# Editing a nanobody against Sesamum dynein light chain

The target is dynein light chain from Sesamum: MSDYASITSAAQSRGKQVDVKLVEMKRDMMDDAINIAVDALSMFSVHQDVAEYMKKMFDKKHGAPWHCIVGHYFGSYVSHEKDSFIYFHVDNTAVLLYKSGVIVRG

The starting binder is a nanobody, numbered sequentially like the target: QVQLVESGGGLVQAGGSLRLSCAASGFTVEDDFMAWYRQAPGKEREWVAAIDELENETKYADSVKGRFTISRDNAKNTVYLQMNSLKPEDTAVYYCYVRTDGGYWGQGTQVTVSA

Modelled complex:
């Protein structure tokens, strides 16, 4: 509970509500994902641009290859590497981010 | 320790210009995400402009496009917001933000635009 309180408070200071749905990721990486997503959603109106920014940032900071899906209405089911998966909402926008060196089918 | 200090705010008449500065210390801004936000009384803090660390691309809120320009000087570890053609609705406290390690804010600088 306290682990999510500081990151949701930081997002609220930028005018965004965050709801983490499922996470398999170390805390510092989770904080990166959420903060980068909040900033991307301020800068870009097209969800594909948000996903591209997220993927590129995570490849740079945490080692490729990452995959990102952004949208309002989607189902997903994927395979991912250990400690490299998060699914969360920023306001009404769903963000799926995960690392896989194996081709993943959602 | 990370610190952001905004300056350059003040009182200006509509149509005028101001340049805000955000001097950073305790970290290097060279390849970090930096943004300006503003908060009018009784309103939530809103994003104004950003410069990203990936392609140094600048982005602006629709309400300020064509009037405001964000830039940075890595040698001075400083980010700027040039505000032209100011309107009374631009009146707010302006905050500098950096995303490094969980995000940091400056104390803010007041901009007041009189009709």
């Amino acid at each position: 509970m306290s682990d999510y309180a500081s990151i949701t408070s930081a997002a609220q200071s930028r005018g965004k509500q965050v709801d983490v749905k499922l996470v398999e990721m170390k805390r510092d990486m989770m904080d990166d994902a959420i903060n980068i997503a909040v900033d991307a959603l301020s800068m870009f109106s097209v969800h594909q641009d948000v996903a591209e920014y997220m993927k590129k940032m995570f490849d740079k900071k945490h080692g490729a290859p990452w995959h990102c899906i952004v949208g309002h209405y989607f189902g997903s089911y994927v395979s991912h590497e250990k400690d490299s998966f998060i699914y969360f909402h920023v306001d009404n926008t769903a963000v799926l981010l995960y690392k896989s060196g194996v081709i993943v089918r959602g | 320790q990370v610190q952001l200090v905004e300056s350059g705010g003040g009182l200006v008449q509509a149509g005028g210009s101001l340049r805000l500065s955000c001097a950073a210390s305790g970290f290097t801004v060279e390849d970090d995400f930096m943004a300006w936000y503003r908060q009018a009384p009784g309103k939530e803090r809103e994003w104004v402009a950003a410069i990203d660390e990936l392609e140094n691309e600048t982005k602006y809120a629709d309400s300020v496009k064509g009037r405001f320009t964000i830039s940075r000087d890595n040698a001075k570890n400083t980010v700027y917001l040039q505000m032209n053609s100011l309107k009374p609705e631009d009146t707010a406290v302006y905050y500098c933000y950096v995303r490094t390690d969980g995000g940091y804010w400056g104390q803010g600088t007041q901009v007041t635009v009189s009709a």

All structures and binding changes described here are computed predictions, and none has been measured.

1. What does G102->T do in the binder's CDR3, where the glycine only grazes target A10 and N35? Predicted binding is essentially unchanged, and the starting sequence remains the working design. The threonine makes the same faint contacts, while the neighbouring binder residue D101 gains a backbone hydrogen bond to target N35. There seems to be room for a small side chain here, but little for it to grip.

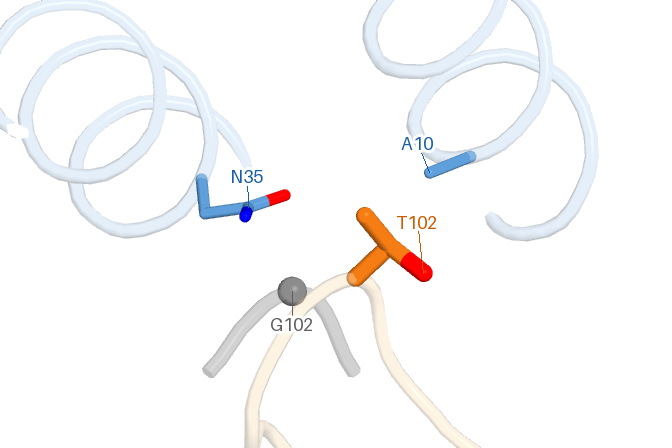
G102->T near target A10 and N35, with the old side chain in gray, the new one in orange and target residues in blue. These views use one predicted model apiece and draw its polar contacts as dashes; some don't hold up in repeat predictions, and the text doesn't count them.

2. Binder Y97, at the base of CDR3, lies against target R14 and hydrogen-bonds to it. How does Y97->K fare? It brings a large predicted loss and is dropped. The model cannot place this variant on the target with confidence, so its contacts are unknown. Plausibly, a flexible, positive lysine is a poor substitute for an aromatic ring beside a positive arginine.

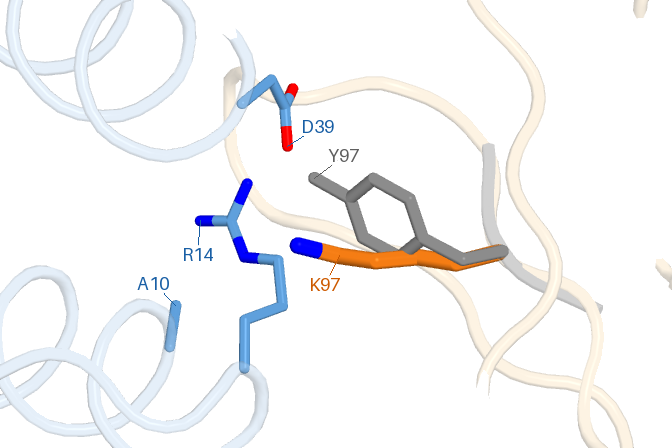
Y97->K overlaid on the working design's pose, with target A10, R14 and D39.

3. In CDR2, binder L54 rests against target Y53, K56 and M57. What follows from L54->W? The result is a predicted loss, so leucine stays. Tryptophan keeps M57 and reaches K60, but leaves Y53 and K56. Next door, binder E53 loses its hydrogen bond to target Y53 and its contact with M57. The bulky ring probably cannot occupy leucine's place and unsettles the loop.

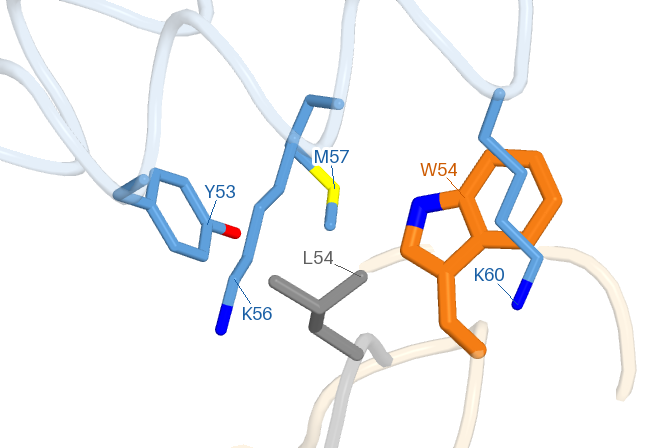
L54->W with target Y53, K56, M57 and K60.

4. Binder R99 in CDR3 forms a salt bridge with target D39, hydrogen-bonds to target Y53 and leans on N35 and I36. What is the effect of R99->T? The prediction hardly moves, and the edit is not kept. Threonine touches target N35 and D39 and hydrogen-bonds to the latter, while binder D52 picks up target M43. These contacts may make up for the missing ones, so the salt bridge appears dispensable in this design.

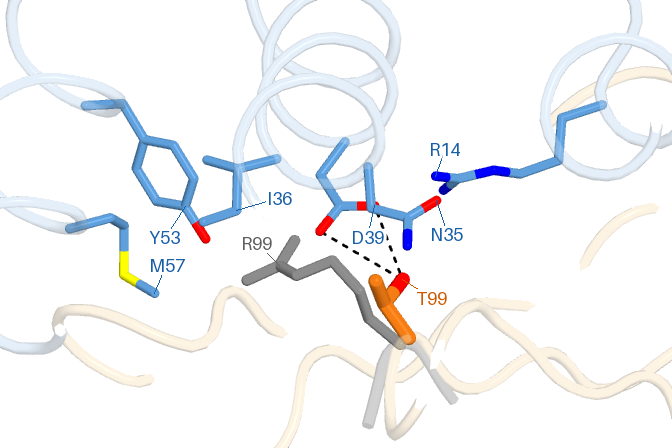
R99->T with target R14, N35, I36, D39, Y53 and M57.

5. What happens with A50->P, at a CDR2 alanine that sits against target M43? A large predicted loss rules it out. No reliable binding arrangement emerges. Proline restricts the backbone and removes an amide hydrogen, so it may distort the strand that faces M43.

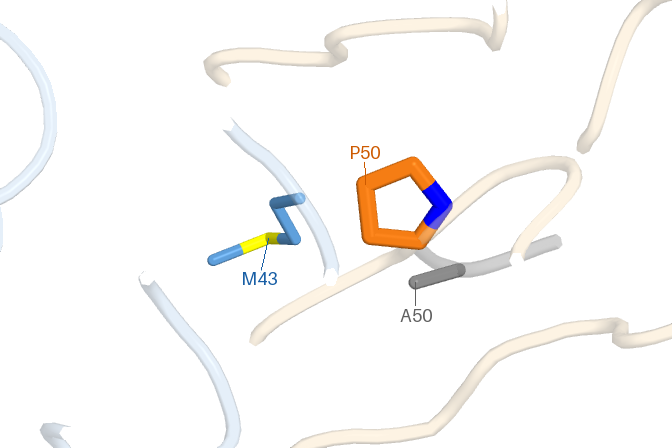
A50->P with target M43.

6. Binder G103 in CDR3 has no consistent contact with the target. Does G103->V make a difference? It gives a large predicted gain and enters the working design. Valine settles against target N35, and binder Y97 now touches and hydrogen-bonds to target D39, although binder R99 gives up its hydrogen bond to target Y53. The branched side chain likely fills empty space and steadies the loop, which could explain the added reach of Y97.

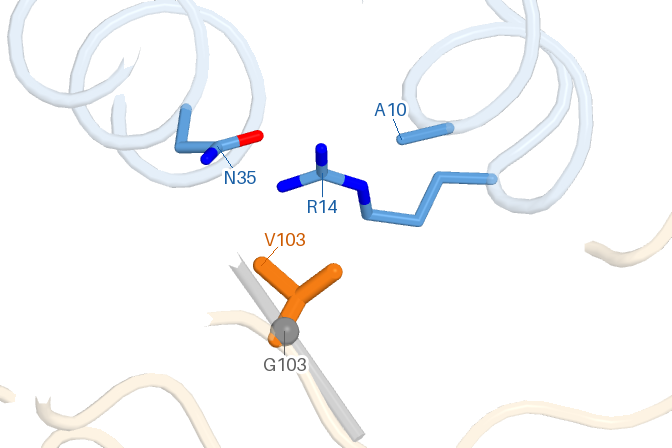
G103->V with target A10, R14 and N35.

7. Binder E53 in CDR2 hydrogen-bonds to target Y53 and lies against both that residue and M57. What comes of shortening it with E53->D? This is a predicted gain, and it is carried forward. Aspartate retains hydrogen bonding to Y53 and contact with M57, and adds a backbone hydrogen bond with target K60. The shorter acid may hold a similar position with less flexibility to give up on binding.

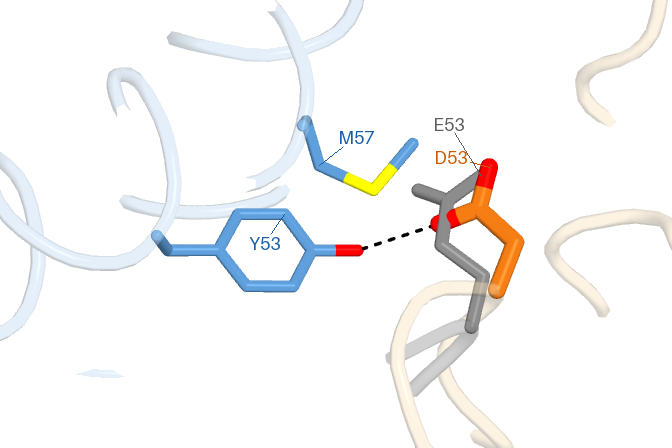
E53->D with target Y53 and M57.

8. Binder D53 now engages target Y53, M57 and K60. How does reversing its charge with D53->K turn out? The model returns a large predicted loss, and aspartate is retained. Lysine finds no lasting partner, and binder L54 slips from target Y53 and K56 toward K60. New hydrogen bonds from binder D52 to target Y53 and binder Y37 to target R14 evidently do not compensate. Repulsion from the target's K56 and K60 may contribute.

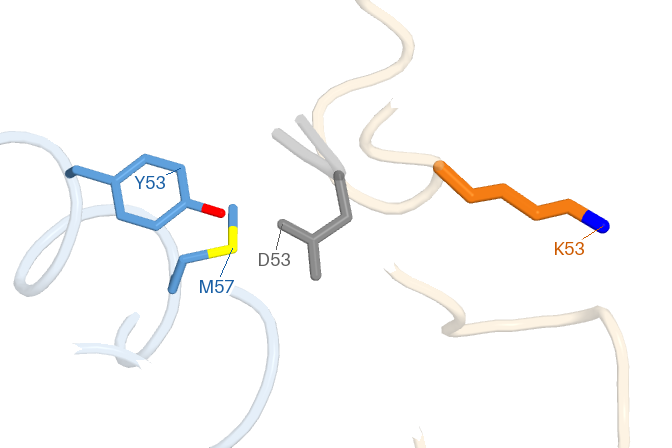
D53->K with target Y53 and M57.

9. In the working design, binder R99 touches target N35 and I36, pairs with D39 and sits near the like charge of K61. What about R99->K, which conserves the charge? The outcome is a large predicted loss, and arginine stays. The complex can no longer be modelled dependably. Since threonine was tolerated in the starting design, charge alone cannot be the explanation. Side-chain shape or hydrogen-bond geometry may matter more.

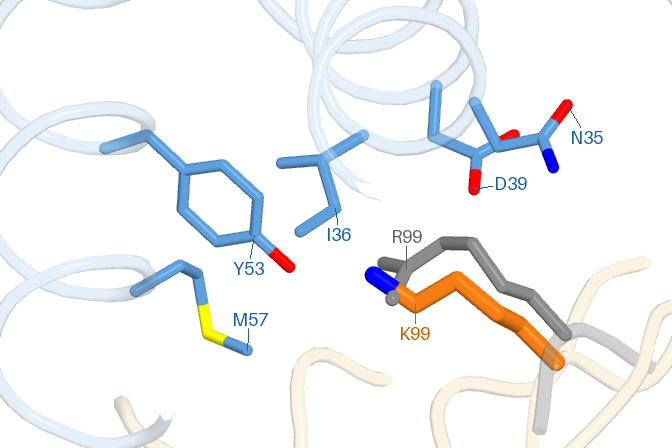
R99->K overlaid on the working design's pose, with target N35, I36, D39, Y53 and M57.

10. Binder Y97 now touches and hydrogen-bonds to both target R14 and D39. Where does Y97->I lead? It leads to a large predicted loss and is discarded. The variant's placement is too uncertain to read contacts from. Isoleucine is hydrophobic but has neither the flat ring nor the hydroxyl, which suggests that nonpolar bulk is not enough here.

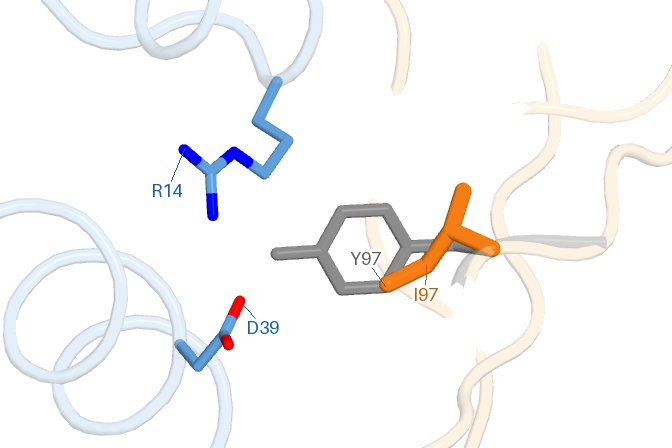
Y97->I overlaid on the working design's pose, with target R14 and D39.

11. Binder D32 in CDR1 makes no steady contact with the target. What does removing its charge with D32->N do? A predicted gain results, and the edit joins the working design. Asparagine does not engage the target either, and binder R99 loses some contact with target D39 while keeping the salt bridge. The contacts do not explain the gain, though an effect on loop shape or overall charge is possible.

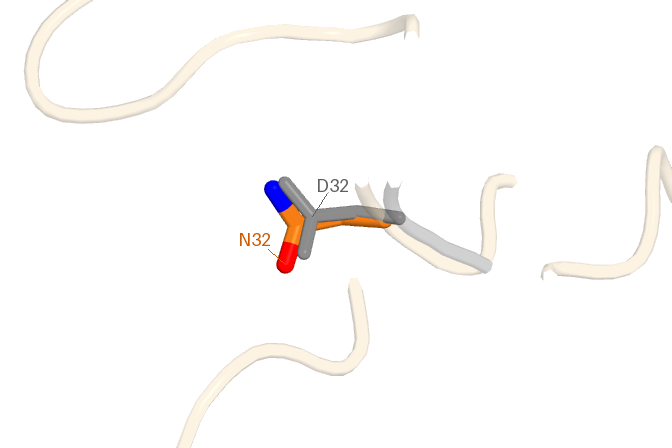
D32->N, with no target residue close enough to be drawn.

12. How does the design respond to Y97->A, which trims the CDR3 tyrosine spanning target R14 and D39 to a methyl group? It suffers a large predicted loss, so tyrosine remains. The model finds no trustworthy pose. Alanine presumably leaves a gap between the two charged target residues, and its side chain can hydrogen-bond to neither.

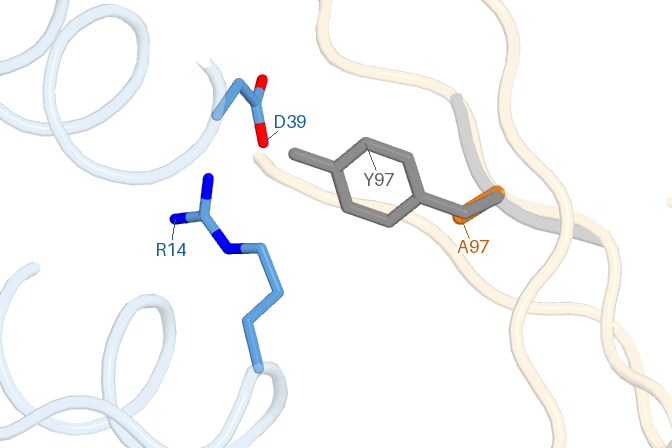
Y97->A overlaid on the working design's pose, with target R14 and D39.

13. Binder F33 in CDR1 lies against target D39 and M43. What does adding a hydroxyl with F33->Y change? Predicted binding stays about level, and phenylalanine is kept. Tyrosine covers the same residues without a new hydrogen bond. Nearby, binder R99 regains its fuller contact with target D39, while binder D52 leaves target Y53 and binder V103 loses a contact with target A10. The shared ring seems to do the work.

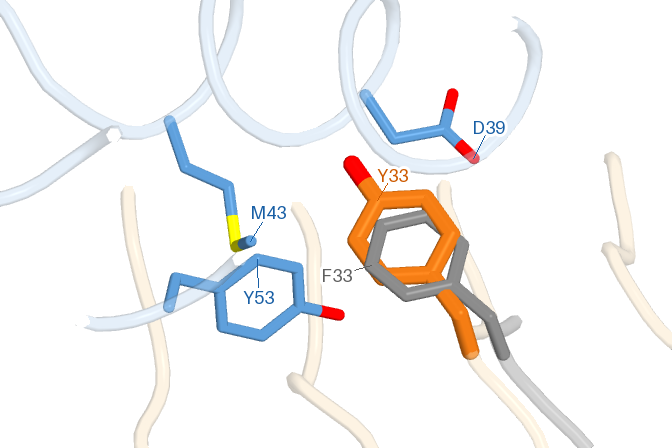
F33->Y with target D39, M43 and Y53.

14. Binder L54 still nestles against target Y53, K56 and M57. How does L54->Y compare? It produces a large predicted loss and is set aside. The tyrosine touches K56, M57 and K60 but not target Y53, and binder D53 loses its hold on target Y53 and M57. Tryptophan disturbed the same neighbour, so this site probably suits a compact aliphatic side chain better than a ring.

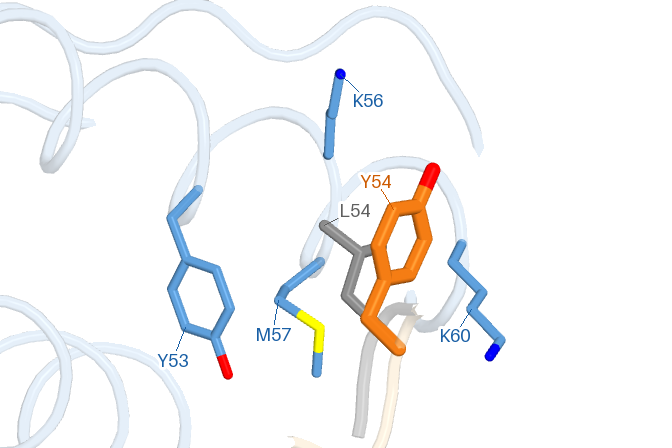
L54->Y with target Y53, K56, M57 and K60.

15. What is the result of R99->P, replacing the CDR3 arginine that touches target N35 and I36 and pairs with D39? The predicted loss is large, and the working design stands. No convincing complex is obtained. Unlike arginine or threonine, proline cannot donate a hydrogen bond to D39, and it may also bend the loop. The lysine result suggests that simply having a donor is insufficient.

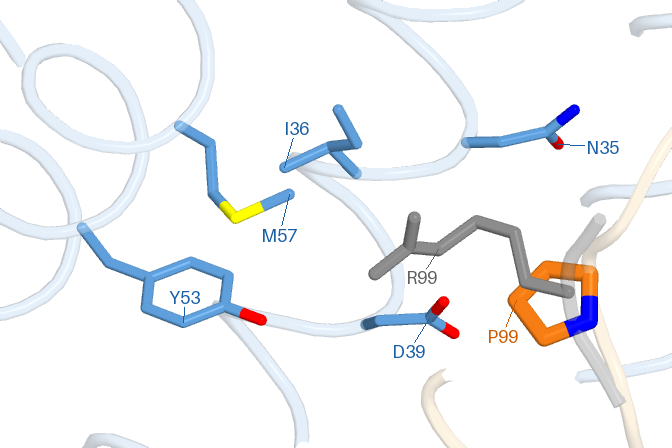
R99->P overlaid on the working design's pose, with target N35, I36, D39, Y53 and M57.

16. What happens when Y97->E puts an acid in place of the binder tyrosine bonded to target R14 and D39? This too is a large predicted loss, and it is not adopted. The binder's position is left unresolved. Glutamate could in principle pair with R14, but it would also approach the negative D39, and it lacks the ring that lies against both.

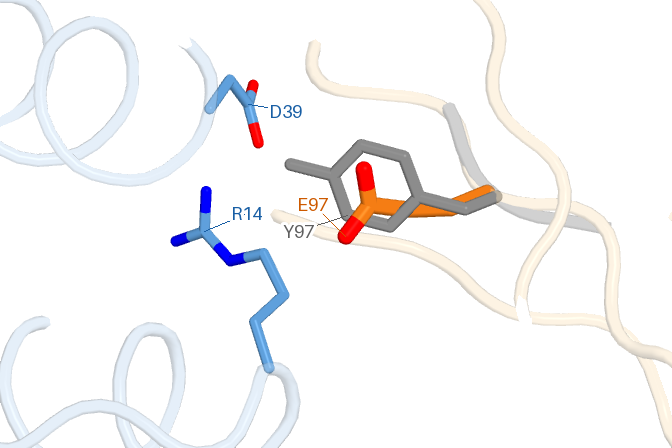
Y97->E overlaid on the working design's pose, with target R14 and D39.

17. How does F33->L fare at the CDR1 ring that covers target D39 and M43? It causes a large predicted loss, and phenylalanine stays. The binder shifts, and leucine meets target Y53 instead. In the framework, binder Y37 moves from target R14 to S42 and M43, and binder W47 leaves S42. With tyrosine tolerated at position 33, an aromatic ring there appears to keep the binder seated.

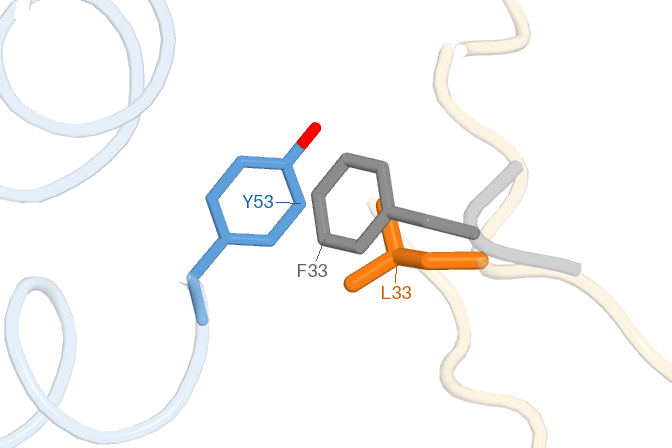
F33->L with target Y53, the earlier binder overlaid on the new pose.

18. Binder D53 still contacts target Y53, M57 and K60. What does D53->K do now that the binder carries N32? It is a predicted loss, milder than in step 8, and is again left out. Lysine once more has no stable contact, and binder D52 takes over hydrogen bonding to target Y53. Binder E55 forms a salt bridge with target K56 but also nears the like-charged target E52. In both backgrounds, losing the aspartate's contacts seems to outweigh the replacements.

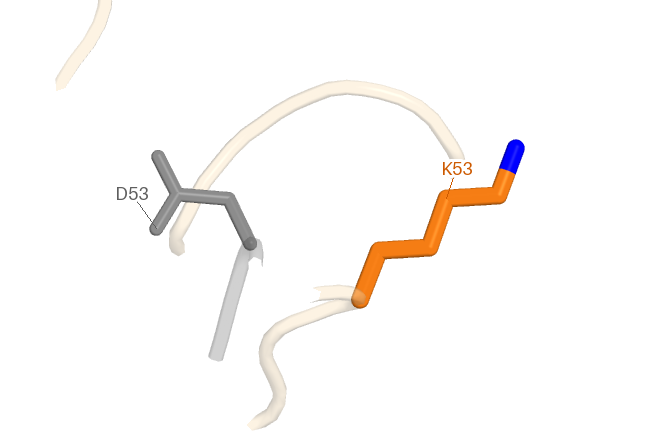
D53->K with the earlier binder overlaid on the new pose and no target residue close enough to be drawn.

19. What does Y97->R do in place of the binder tyrosine linking target R14 and D39? The edit gives a large predicted loss and is rejected. Arginine forms a salt bridge with D39 but has no contact with R14, and the whole binder shifts. Binder Y37 loses target R14, binder F33 loses target D39, and binder W47 trades target S42 for F44. A charged side chain likely suits only one of these oppositely charged partners, whereas neutral tyrosine accommodates both.

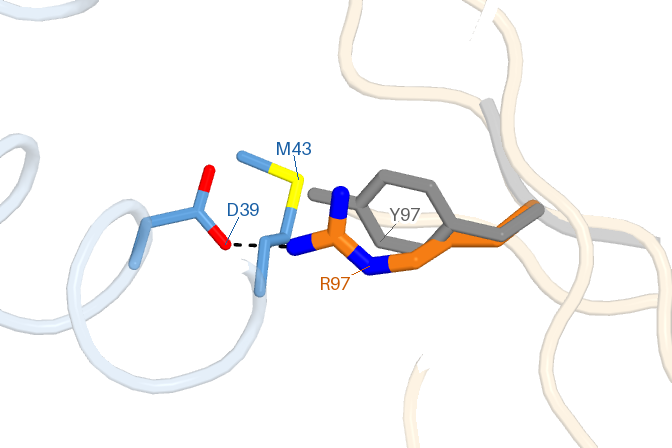
Y97->R with target D39 and M43, the earlier binder overlaid on the new pose.

The best design overall is the working design from step 11, carrying D32->N/E53->D/G103->V. It shows a large predicted gain over the start, and its interface is modelled with confidence.

Its sequence is: QVQLVESGGGLVQAGGSLRLSCAASGFTVEDNFMAWYRQAPGKEREWVAAIDDLENETKYADSVKGRFTISRDNAKNTVYLQMNSLKPEDTAVYYCYVRTDGVYWGQGTQVTVSA

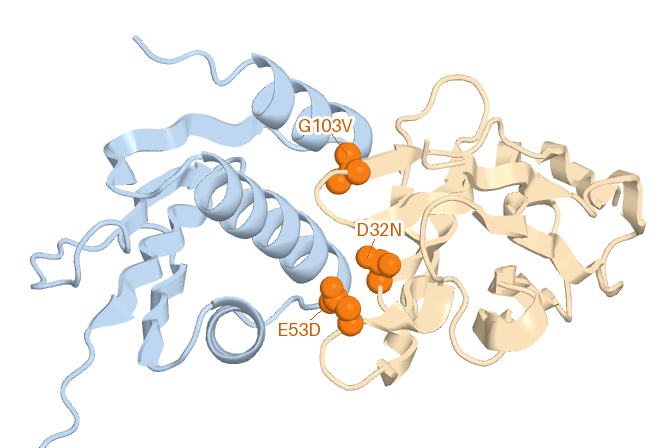
The whole final complex, with the target in pale blue, the binder in pale orange and the side chains that differ from the start as orange spheres.

The predictions favor a binder that covers a mostly helical target surface with aromatic and compact side chains. They most clearly favor tyrosine at binder position 97, touching and hydrogen-bonding to target R14 and D39. Every replacement tried there, whether small, aliphatic, acidic or basic, brings a large predicted loss. Position 33 prefers an aromatic ring over target D39 and M43, with phenylalanine and tyrosine about equal. Binder Y37 and W105 also meet target R14, while W47 and K59 meet target M43, but these framework and CDR2 residues are untested.

In CDR3, the predictions favor valine over glycine at position 103, against target A10 and N35. Position 99 suits arginine beside target D39, and threonine does about as well in the starting design. In CDR2, they favor alanine at 50 against target M43, a short acid at 53 and leucine at 54, the last two addressing the helix that carries target Y53, K56, M57 and K60. Away from direct contact, asparagine is preferred to aspartate at binder position 32, for reasons that remain unclear.

The predictions argue against proline at binder positions 50 and 99, lysine at 53 and 99, leucine at 33, large rings at 54, and giving up the tyrosine at 97, even in exchange for a salt bridge.